Mutating an antibody Fv against sporulation protein YabP

The target is sporulation protein YabP from a Bacillota bacterium: MKGVLLLDDKKVAGNKHEVVLLNRERLTVDGIINVESFDEHEAILETEAGVLEIRGRQLHVKELNVDVGSLIIEGFIQSLEYTAEPGSKRKGLFGRLLK

The starting binder is an antibody Fv: VH: EVKLEESGGGLVQPGGSMKLSCAASGFSVKNNAVDWVRQSPEKGLEWVAEIQKASKGSAIHYAESVKGRFTVSRDDSKSSVYLQMNSLRAEDTGIYYCSGLQRSYWGQGTLVTVSA VL: QVVLTQSPGIMSASPGEKVTITCSASSSLDDIYWFQQKPGTSPKLWIYSTSKLASGVPARFRGSGSGTSYSLTISRMEAEDAATYYCQQHDNYPSTFGGGTKLEIK

Co-folded model of the target and the binder:
Amino acid sequence: MKGVLLLDDKKVAGNKHEVVLLNRERLTVDGIINVESFDEHEAILETEAGVLEIRGRQLHVKELNVDVGSLIIEGFIQSLEYTAEPGSKRKGLFGRLLK
Amino acid sequence: EVKLEESGGGLVQPGGSMKLSCAASGFSVKNNAVDWVRQSPEKGLEWVAEIQKASKGSAIHYAESVKGRFTVSRDDSKSSVYLQMNSLRAEDTGIYYCSGLQRSYWGQGTLVTVSA
Amino acid sequence: QVVLTQSPGIMSASPGEKVTITCSASSSLDDIYWFQQKPGTSPKLWIYSTSKLASGVPARFRGSGSGTSYSLTISRMEAEDAATYYCQQHDNYPSTFGGGTKLEIK
Repeated sequence: MKGVLLLDDKKVAGNKHEVVLLNRERLTVDGIINVESFDEHEAILETEAGVLEIRGRQLHVKELNVDVGSLIIEGFIQSLEYTAEPGSKRKGLFGRLLK
Repeated sequence: EVKLEESGGGLVQPGGSMKLSCAASGFSVKNNAVDWVRQSPEKGLEWVAEIQKASKGSAIHYAESVKGRFTVSRDDSKSSVYLQMNSLRAEDTGIYYCSGLQRSYWGQGTLVTVSA
Repeated sequence: QVVLTQSPGIMSASPGEKVTITCSASSSLDDIYWFQQKPGTSPKLWIYSTSKLASGVPARFRGSGSGTSYSLTISRMEAEDAATYYCQQHDNYPSTFGGGTKLEIK
């Protein structure tokens, strides 16, 4: 059982990341470090498991609790994609070259 | 914690100028739109201006009543949005709020009084 | 610009009464927002996307409407619901608010 990870690792709440998608209309995400960008068509979230990009229509924040790192989004969800590894920034090489 | 905090309000004479600040935490002002909204007993809530996120060209829109007198700017490194108000009139008196994340979060407001 | 007309401007309701506040737009909209505000506090987002309740909003609230006609309904008035309610459209620049509806408890 490779779910033993839940038992033998003192997983700090900040290391856990779960995504629950209900009917493609409500998305619950935990392990949120930062909400990088949010509008009615996309959300870009920095999470414990990397940068998560969500695309859709009529996206809106229903609940955000940064203290526990949780977010509930309502709207129509079209896609979810992890676009960067944990600890990476989407600023990339271009941002570093300009500084 | 998502937080917005306005500052810079106070008493100013008609024709004067004032600059308000909106400090944001818990989200990026570069990557999320921020709105200015004011409130008076006479007019209730009145939308003033918006600066869009950078990926939408940082487009700025103003209410007709303030166009040409007010200027919005943003300093991404300070996580702040500003409202420069010039040629102030008595009708500009009110509590000024900033809001973000699609109107989900509002600051406590800062009072601007324009009075001779 | 899109003019939002709220009705009534002020009303009272007894506990348990059904309350309906309307917001009429001068041109067709896709969405409307509702805010609740109590004296001395900032506005709170109450309803978004016409009918979705913001977090923490009691289930007795309902938003509805389309086109130029929108409403906020409280199925059973409670004392804590006494507040001023504003509608807002952000479909078109400039964004506009309604004039507000002050709801009082009898």

The site consists mostly of strands. One stretch, Asn34 to Glu42, surrounds Phe38 with acidic side chains. Another, Gln58 to Asp67, mixes polar His60, Lys62 and Glu63 with hydrophobic Val61, Leu64 and Val66. Glu74 also contributes.

Binder residues are marked heavy or light, and unmarked residues belong to the target. Numbering runs sequentially along each chain, without an antibody scheme. All structures and binding effects here are model predictions, and experiments might show otherwise. Each candidate is built on and compared with the working design, the best one so far.

What does heavy N32V + light Y48N do? Heavy Asn32 touches Ser37 and hydrogen-bonds to the backbone of Glu36 and Phe38. Light Tyr48 lies against His60 and Lys62 and hydrogen-bonds to Glu74.

Result: Predicted binding is weaker, and no reliable pose emerges. A short asparagine probably cannot match the tyrosine's reach, though either mutation could be responsible.

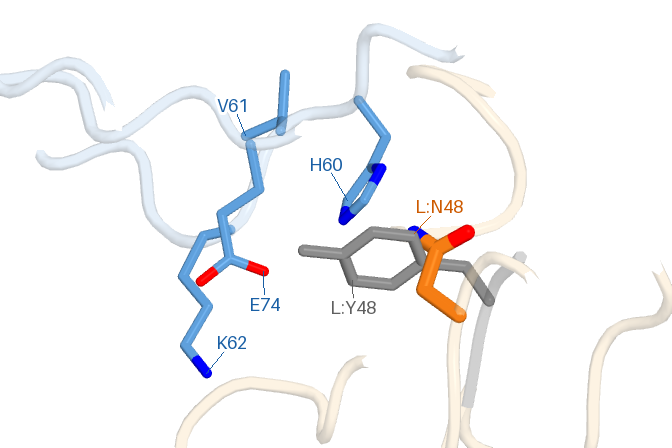
Light Y48N near His60, Lys62 and Glu74, with the old side chain gray, the new one orange and target residues blue. Here and below, any dashes link polar atoms that lie close in one sampled model; the description keeps to bonds found in a majority of the models.

How does heavy F27L fare? Heavy Phe27, in CDR-H1, only grazes Asn34 and Val35.

Result: It comes out far ahead in the prediction and becomes the working design. The leucine has no consistent target contact, but heavy Asn31 gains a hydrogen bond to Glu36 and heavy Leu101 now meets Phe38. The smaller side chain may let nearby loops settle better.

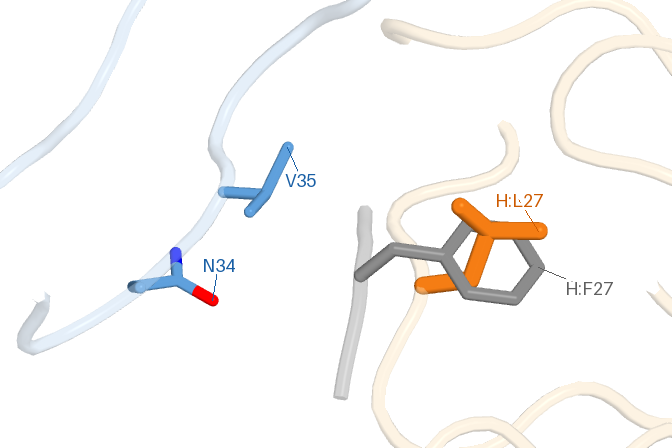
Heavy F27L beside Asn34 and Val35.

What follows from heavy Q102T? Heavy Gln102, in CDR-H3, nestles against Phe38, Asp39 and His60. Its side chain hydrogen-bonds to the Leu59 backbone, and its own backbone to His60.

Result: The modelled interface deteriorates sharply, leaving no dependable pose. Threonine is probably too short to reach Leu59 as the glutamine amide does.

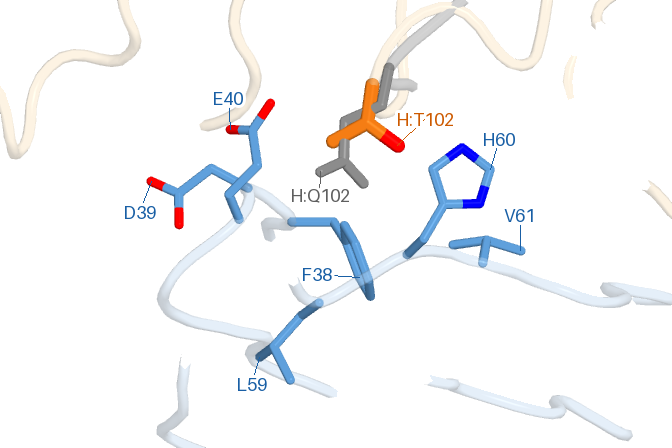
Heavy Q102T among Phe38, Asp39, Leu59 and His60.

What about heavy L101S + light S55R? Heavy Leu101 rests on Phe38. Light Ser55, in CDR-L2, shares a backbone hydrogen bond with Lys62 and both touches and hydrogen-bonds to Glu63.

Result: Predicted binding is much weaker, and the binder cannot be placed with confidence. Lost hydrophobic contact or crowding by the long arginine could each explain it.

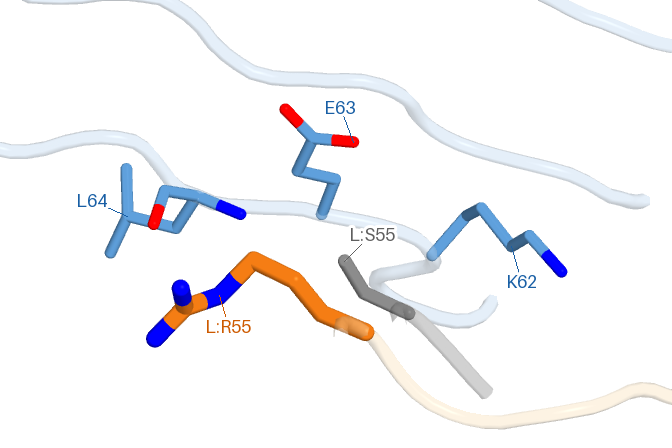
Light S55R beside Lys62, Glu63 and Leu64.

Where does heavy Y105S + light S49Y land? Heavy Tyr105 only brushes Leu64 in the working design, as light Ser49 does Gln58.

Result: It comes out behind in the prediction. Light Tyr49 lies against Gln58 and His60 and hydrogen-bonds to the Leu59 backbone, and the heavy chain gains contacts with Asn34, Val35 and Leu64. However, light Asp31 loses its bond to Gln58, and light Tyr48 its packing against Glu74. The new contacts may not repay those displaced.

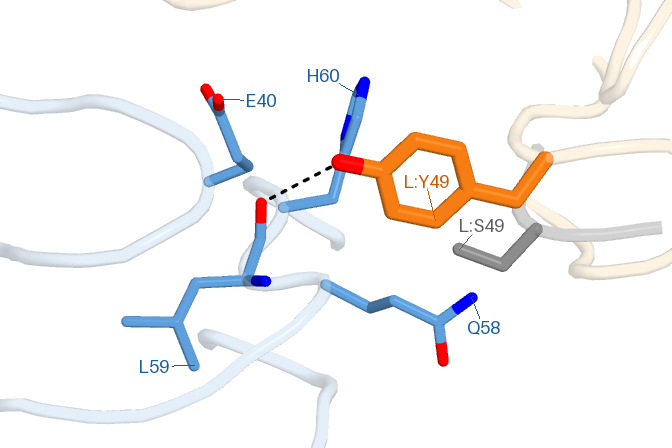
Light S49Y near Gln58, Leu59 and His60.

What happens with heavy Q102T + light D31N? Heavy Gln102 spans Phe38, Leu59 and His60, while light Asp31, in CDR-L1, hydrogen-bonds to Gln58.

Result: The candidate falls far behind in the prediction, with its pose uncertain. Heavy Q102T did that alone, so little can be learned about the light mutation.

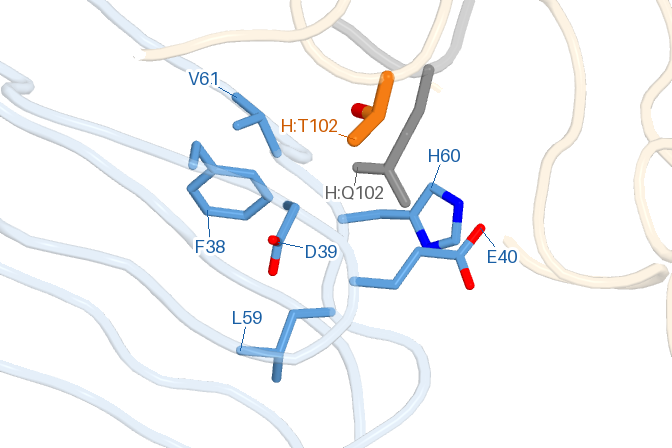
Heavy Q102T with Phe38, Leu59 and His60.

How does heavy N31T + Q102S compare? Heavy Asn31 hydrogen-bonds to Glu36 and, through its backbone, to Ser37. Heavy Gln102 holds the Leu59 backbone.

Result: Much weaker binding is predicted, without a trustworthy pose. Serine, like threonine, probably lacks the reach needed at heavy position 102, and heavy N31T may add its own cost.

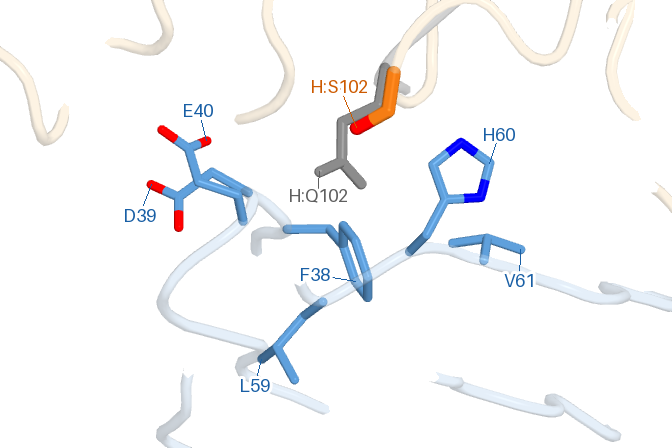
Heavy Q102S among Phe38, Asp39, Leu59 and His60.

What does heavy Q102L change? Leucine is closer in size to the glutamine that touches Phe38 and His60 and bonds to Leu59, and it is hydrophobic.

Result: The modelled interface deteriorates greatly. Leucine contacts Phe38, Asp39, Glu40 and His60 and keeps the backbone bond to His60, but its side chain cannot bond to Leu59. Heavy Asn31 also loses its bond to Glu36, and heavy Lys56 its salt bridge to Glu40. Filling the space seems insufficient without the amide.

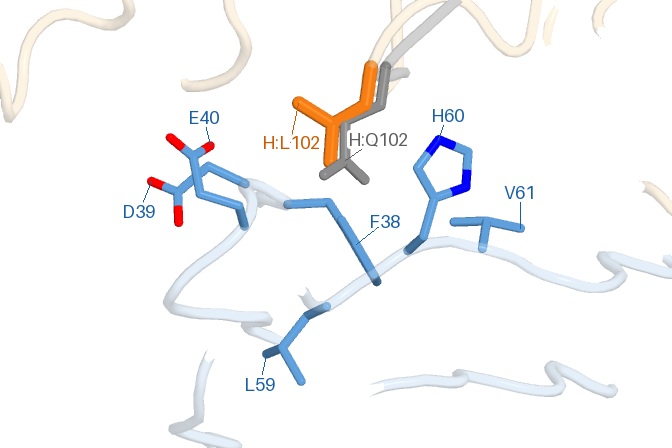
Heavy Q102L among Phe38, Glu40, Leu59 and His60.

What comes of heavy K53H + light S55H? Heavy Lys53, in CDR-H2, forms salt bridges with Asp39 and Glu42 and hydrogen-bonds to Ser37. Light Ser55 bonds to Lys62 and Glu63.

Result: Predicted binding is far weaker. Light His55 preserves the serine's contacts. Heavy His53 hydrogen-bonds to Asp39 but gives up the salt bridges and the Ser37 bond, and heavy Asn31 loses its backbone bond to Ser37. Removing positive charge from this acidic patch is the likelier cause.

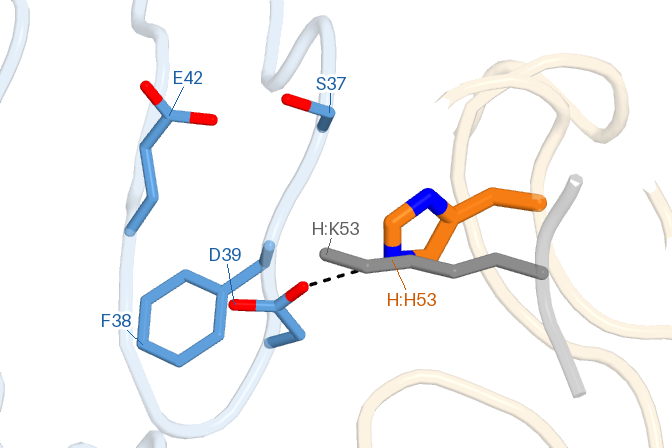
Heavy K53H facing Ser37, Asp39 and Glu42.

How does light D31Y + L53Y turn out? Light Asp31 hydrogen-bonds to Gln58, and light Leu53 bonds to Lys62 through its backbone.

Result: Predicted binding is stronger, and both mutations join the working design. Light Tyr31 keeps the hydrogen bond and adds packing against Gln58, while light Tyr53 makes the same backbone bond as before. The added packing may help, but this pair does not separate the contributions.

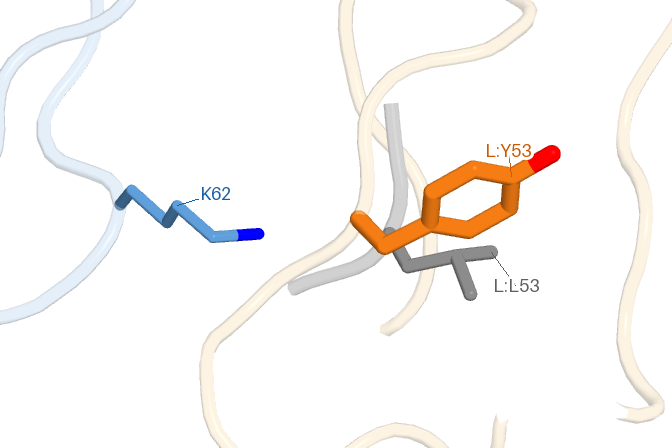
Light L53Y beside Lys62.

What is the effect of heavy K56Y + Q102K? Heavy Lys56 forms salt bridges with Asp39 and Glu40, and heavy Gln102 bonds to Leu59 and His60.

Result: The pair comes out far behind in the prediction, with no reliable pose. Tyrosine cannot form salt bridges, and lysine has glutamine's reach without its amide, so either could contribute.

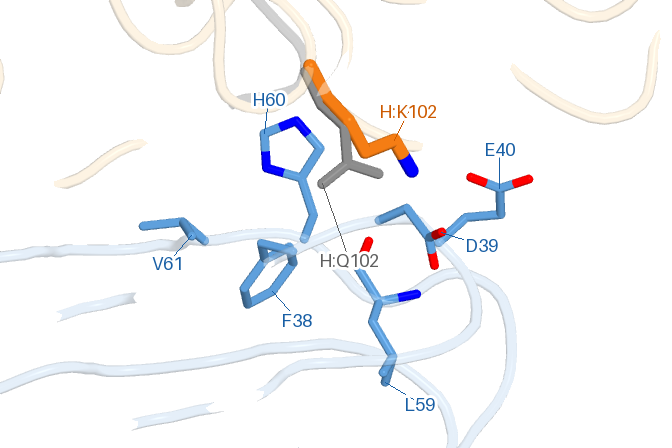
Heavy Q102K, laid onto the earlier design's pose, near Phe38, Leu59 and His60.

What about heavy L101I + light S55G? Heavy Leu101 leans on Phe38, and light Ser55 engages Lys62 and Glu63.

Result: The modelled interface deteriorates markedly. Heavy Ile101 contacts Val61 instead of Phe38. Light Gly55 retains the backbone bond to Lys62 but has no side chain to offer Glu63. Both leucine's shape and serine's hydroxyl may matter.

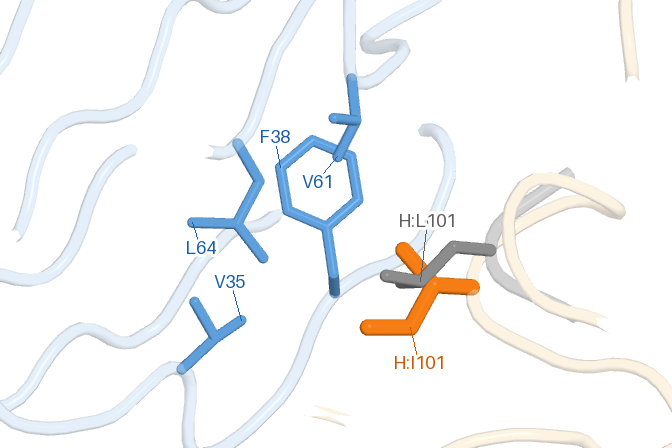
Heavy L101I among Val35, Phe38, Val61 and Leu64.

How does heavy Q102T behave with the new light tyrosines present? Heavy Gln102 still touches Phe38, Asp39 and His60 and bonds to Leu59 and His60.

Result: Predicted binding is again much weaker. Threonine sits against Phe38, Asp39 and Glu40 without the glutamine's hydrogen bonds. Heavy Arg103 takes over the Glu40 salt bridge from heavy Lys56, and light Tyr33 bonds to His60, but these shifts apparently do not compensate.

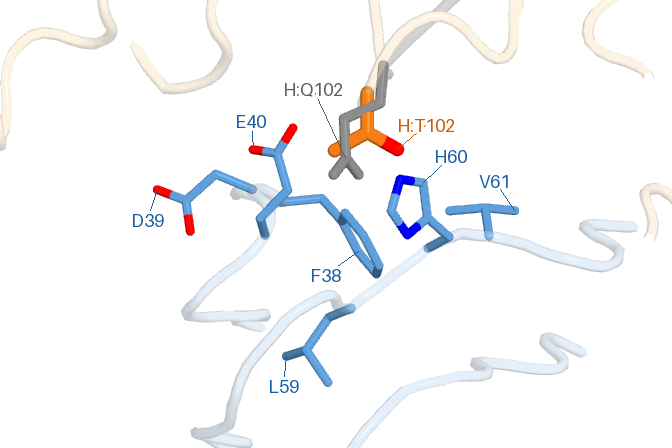
Heavy Q102T near Phe38, Asp39, Glu40 and His60.

Where does heavy S28D + N32F lead? Heavy Ser28 skims Glu36, while heavy Asn32 hydrogen-bonds to the backbone of Glu36 and Phe38.

Result: The modelled interface improves, and both mutations are carried forward. Heavy Asp28 has no lasting contact, and heavy Phe32 only grazes Phe38. Yet heavy Leu27 now settles against Val35 and Val66, and the heavy Glu1 backbone bonds to Asp67, although heavy Asn31 lets go of Ser37 and heavy Gln102 of Asp39. The benefit seems indirect, perhaps from a repositioned CDR-H1, and cannot be assigned to either mutation.

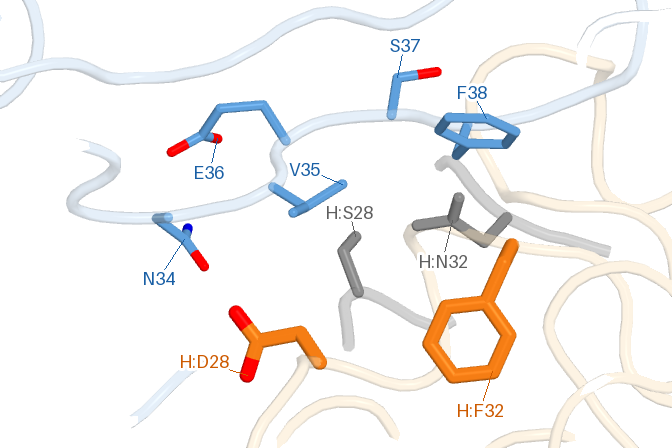
Heavy S28D + N32F along Asn34 to Phe38.

What does heavy S104G + light Y53R do? Heavy Ser104 lightly touches His60 and Val61, and the light Tyr53 backbone bonds to Lys62.

Result: The prediction puts it far behind, with no settled pose. Glycine may loosen CDR-H3, or Lys62 may repel the arginine.

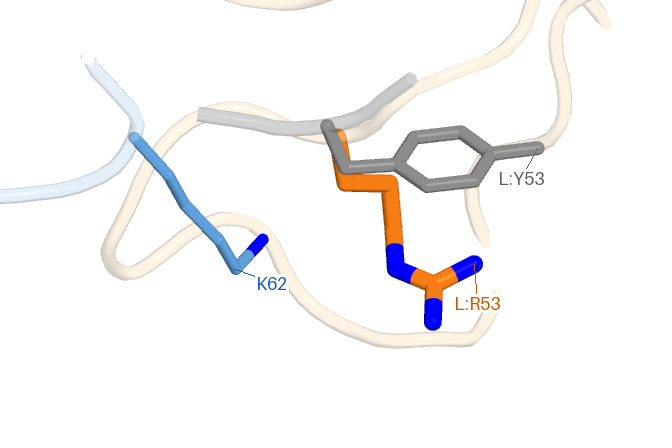
Light Y53R, laid onto the earlier design's pose, beside Lys62.

How does heavy S55A + Q102T fare? Heavy Ser55 brushes Ser37 and Glu42. Heavy Gln102 rests on Phe38 and bonds to Leu59 and His60.

Result: Predicted binding is weaker. Heavy Ala55 still skims Ser37. The threonine fits against Phe38, Asp39, Glu40 and His60, and both it and heavy Ser104 hydrogen-bond to the Val61 backbone. These bonds may soften the loss of those to Leu59 and His60.

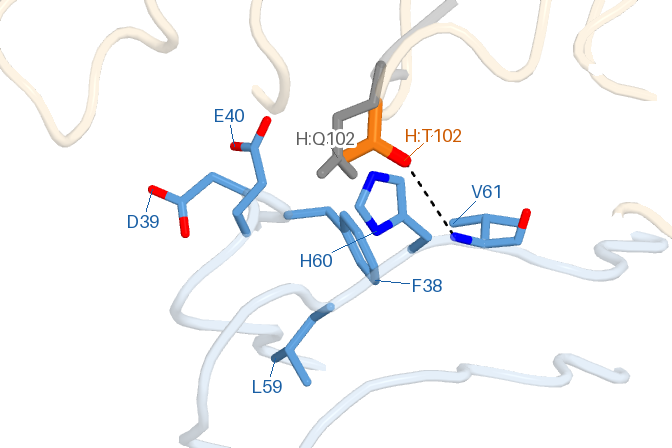
Heavy Q102T with Phe38, Leu59, His60 and Val61.

What follows from heavy L27F + Q102T? Heavy Leu27 now lies against Val35, Leu64 and Val66, while heavy Gln102 bonds to Leu59 and His60.

Result: The modelled interface deteriorates severely. Heavy Phe27 merely grazes Leu64, and heavy Leu101 leaves Phe38 as heavy Phe32 moves onto it. The threonine bonds to His60 and the Val61 backbone but still misses Leu59. Both mutations probably carry a cost.

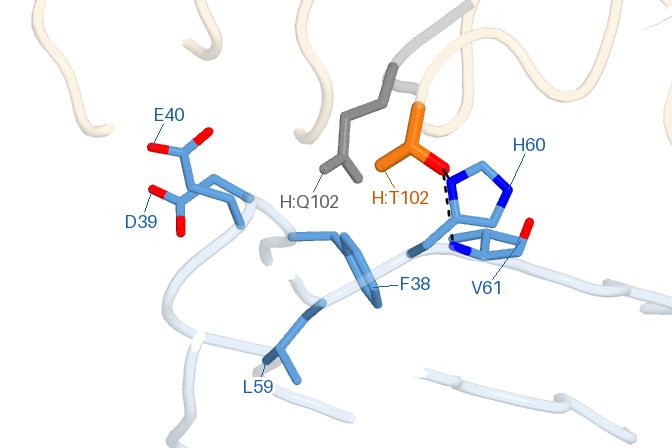
Heavy Q102T beside Phe38, Leu59, His60 and Val61.

What happens with heavy L27F + light Y53L, which restores both starting residues? Heavy Leu27 contacts Val35, Leu64 and Val66, and the light Tyr53 backbone bonds to Lys62.

Result: It comes out far behind in the prediction. Light Leu53 keeps the backbone bond, but heavy Phe27 makes no consistent contact. Heavy Leu101 shifts from Phe38 and Val61 to Leu64, while heavy Phe32 meets Val35 and Phe38. A poor fit of the ring at heavy position 27 is the likelier cause, in keeping with heavy F27L alone.

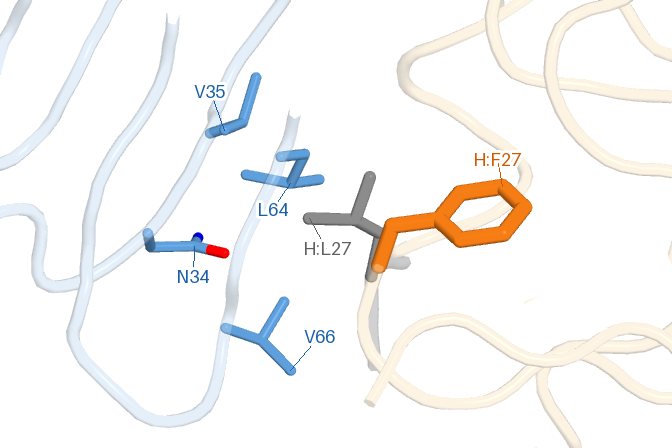
Heavy L27F near Val35, Leu64 and Val66.

The best design overall carries heavy F27L + S28D + N32F and light D31Y + L53Y. Its interface is modelled with confidence, and its predicted binding is much stronger than the starting design's.

Its sequence is: VH: EVKLEESGGGLVQPGGSMKLSCAASGLDVKNFAVDWVRQSPEKGLEWVAEIQKASKGSAIHYAESVKGRFTVSRDDSKSSVYLQMNSLRAEDTGIYYCSGLQRSYWGQGTLVTVSA VL: QVVLTQSPGIMSASPGEKVTITCSASSSLDYIYWFQQKPGTSPKLWIYSTSKYASGVPARFRGSGSGTSYSLTISRMEAEDAATYYCQQHDNYPSTFGGGTKLEIK

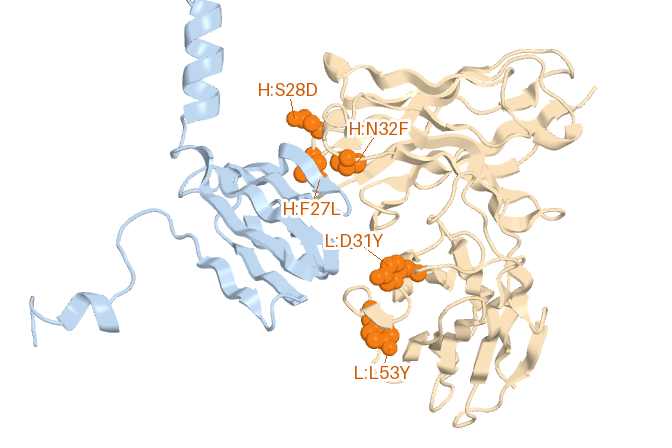
The final complex, with the target pale blue, the binder pale orange and side chains that differ from the start as orange spheres.

For this target, the predictions favor glutamine at heavy position 102, where it touches Phe38 and His60 and extends an amide to the Leu59 backbone. They favor leucine at heavy 27, against Val35, Leu64 and Val66.

Other preferences rest on paired mutations and are less certain. They include leucine at heavy 101 against Phe38 and Val61, and lysines at heavy 53 and 56 facing Asp39, Glu40 and Glu42. On the light chain, they include tyrosine at 48 across His60, Lys62 and Glu74, tyrosine at 31 against Gln58, and a hydrogen-bond donor such as serine at 55 for Glu63. Heavy Asp28, heavy Phe32 and light Tyr53 belong to the favored combination despite little side-chain contact.

The predictions argue against shortening heavy Gln102 or removing its amide, returning phenylalanine to heavy 27, and taking positive charge away from the acidic patch. They also caution against adding bulk for new contacts at the expense of existing ones.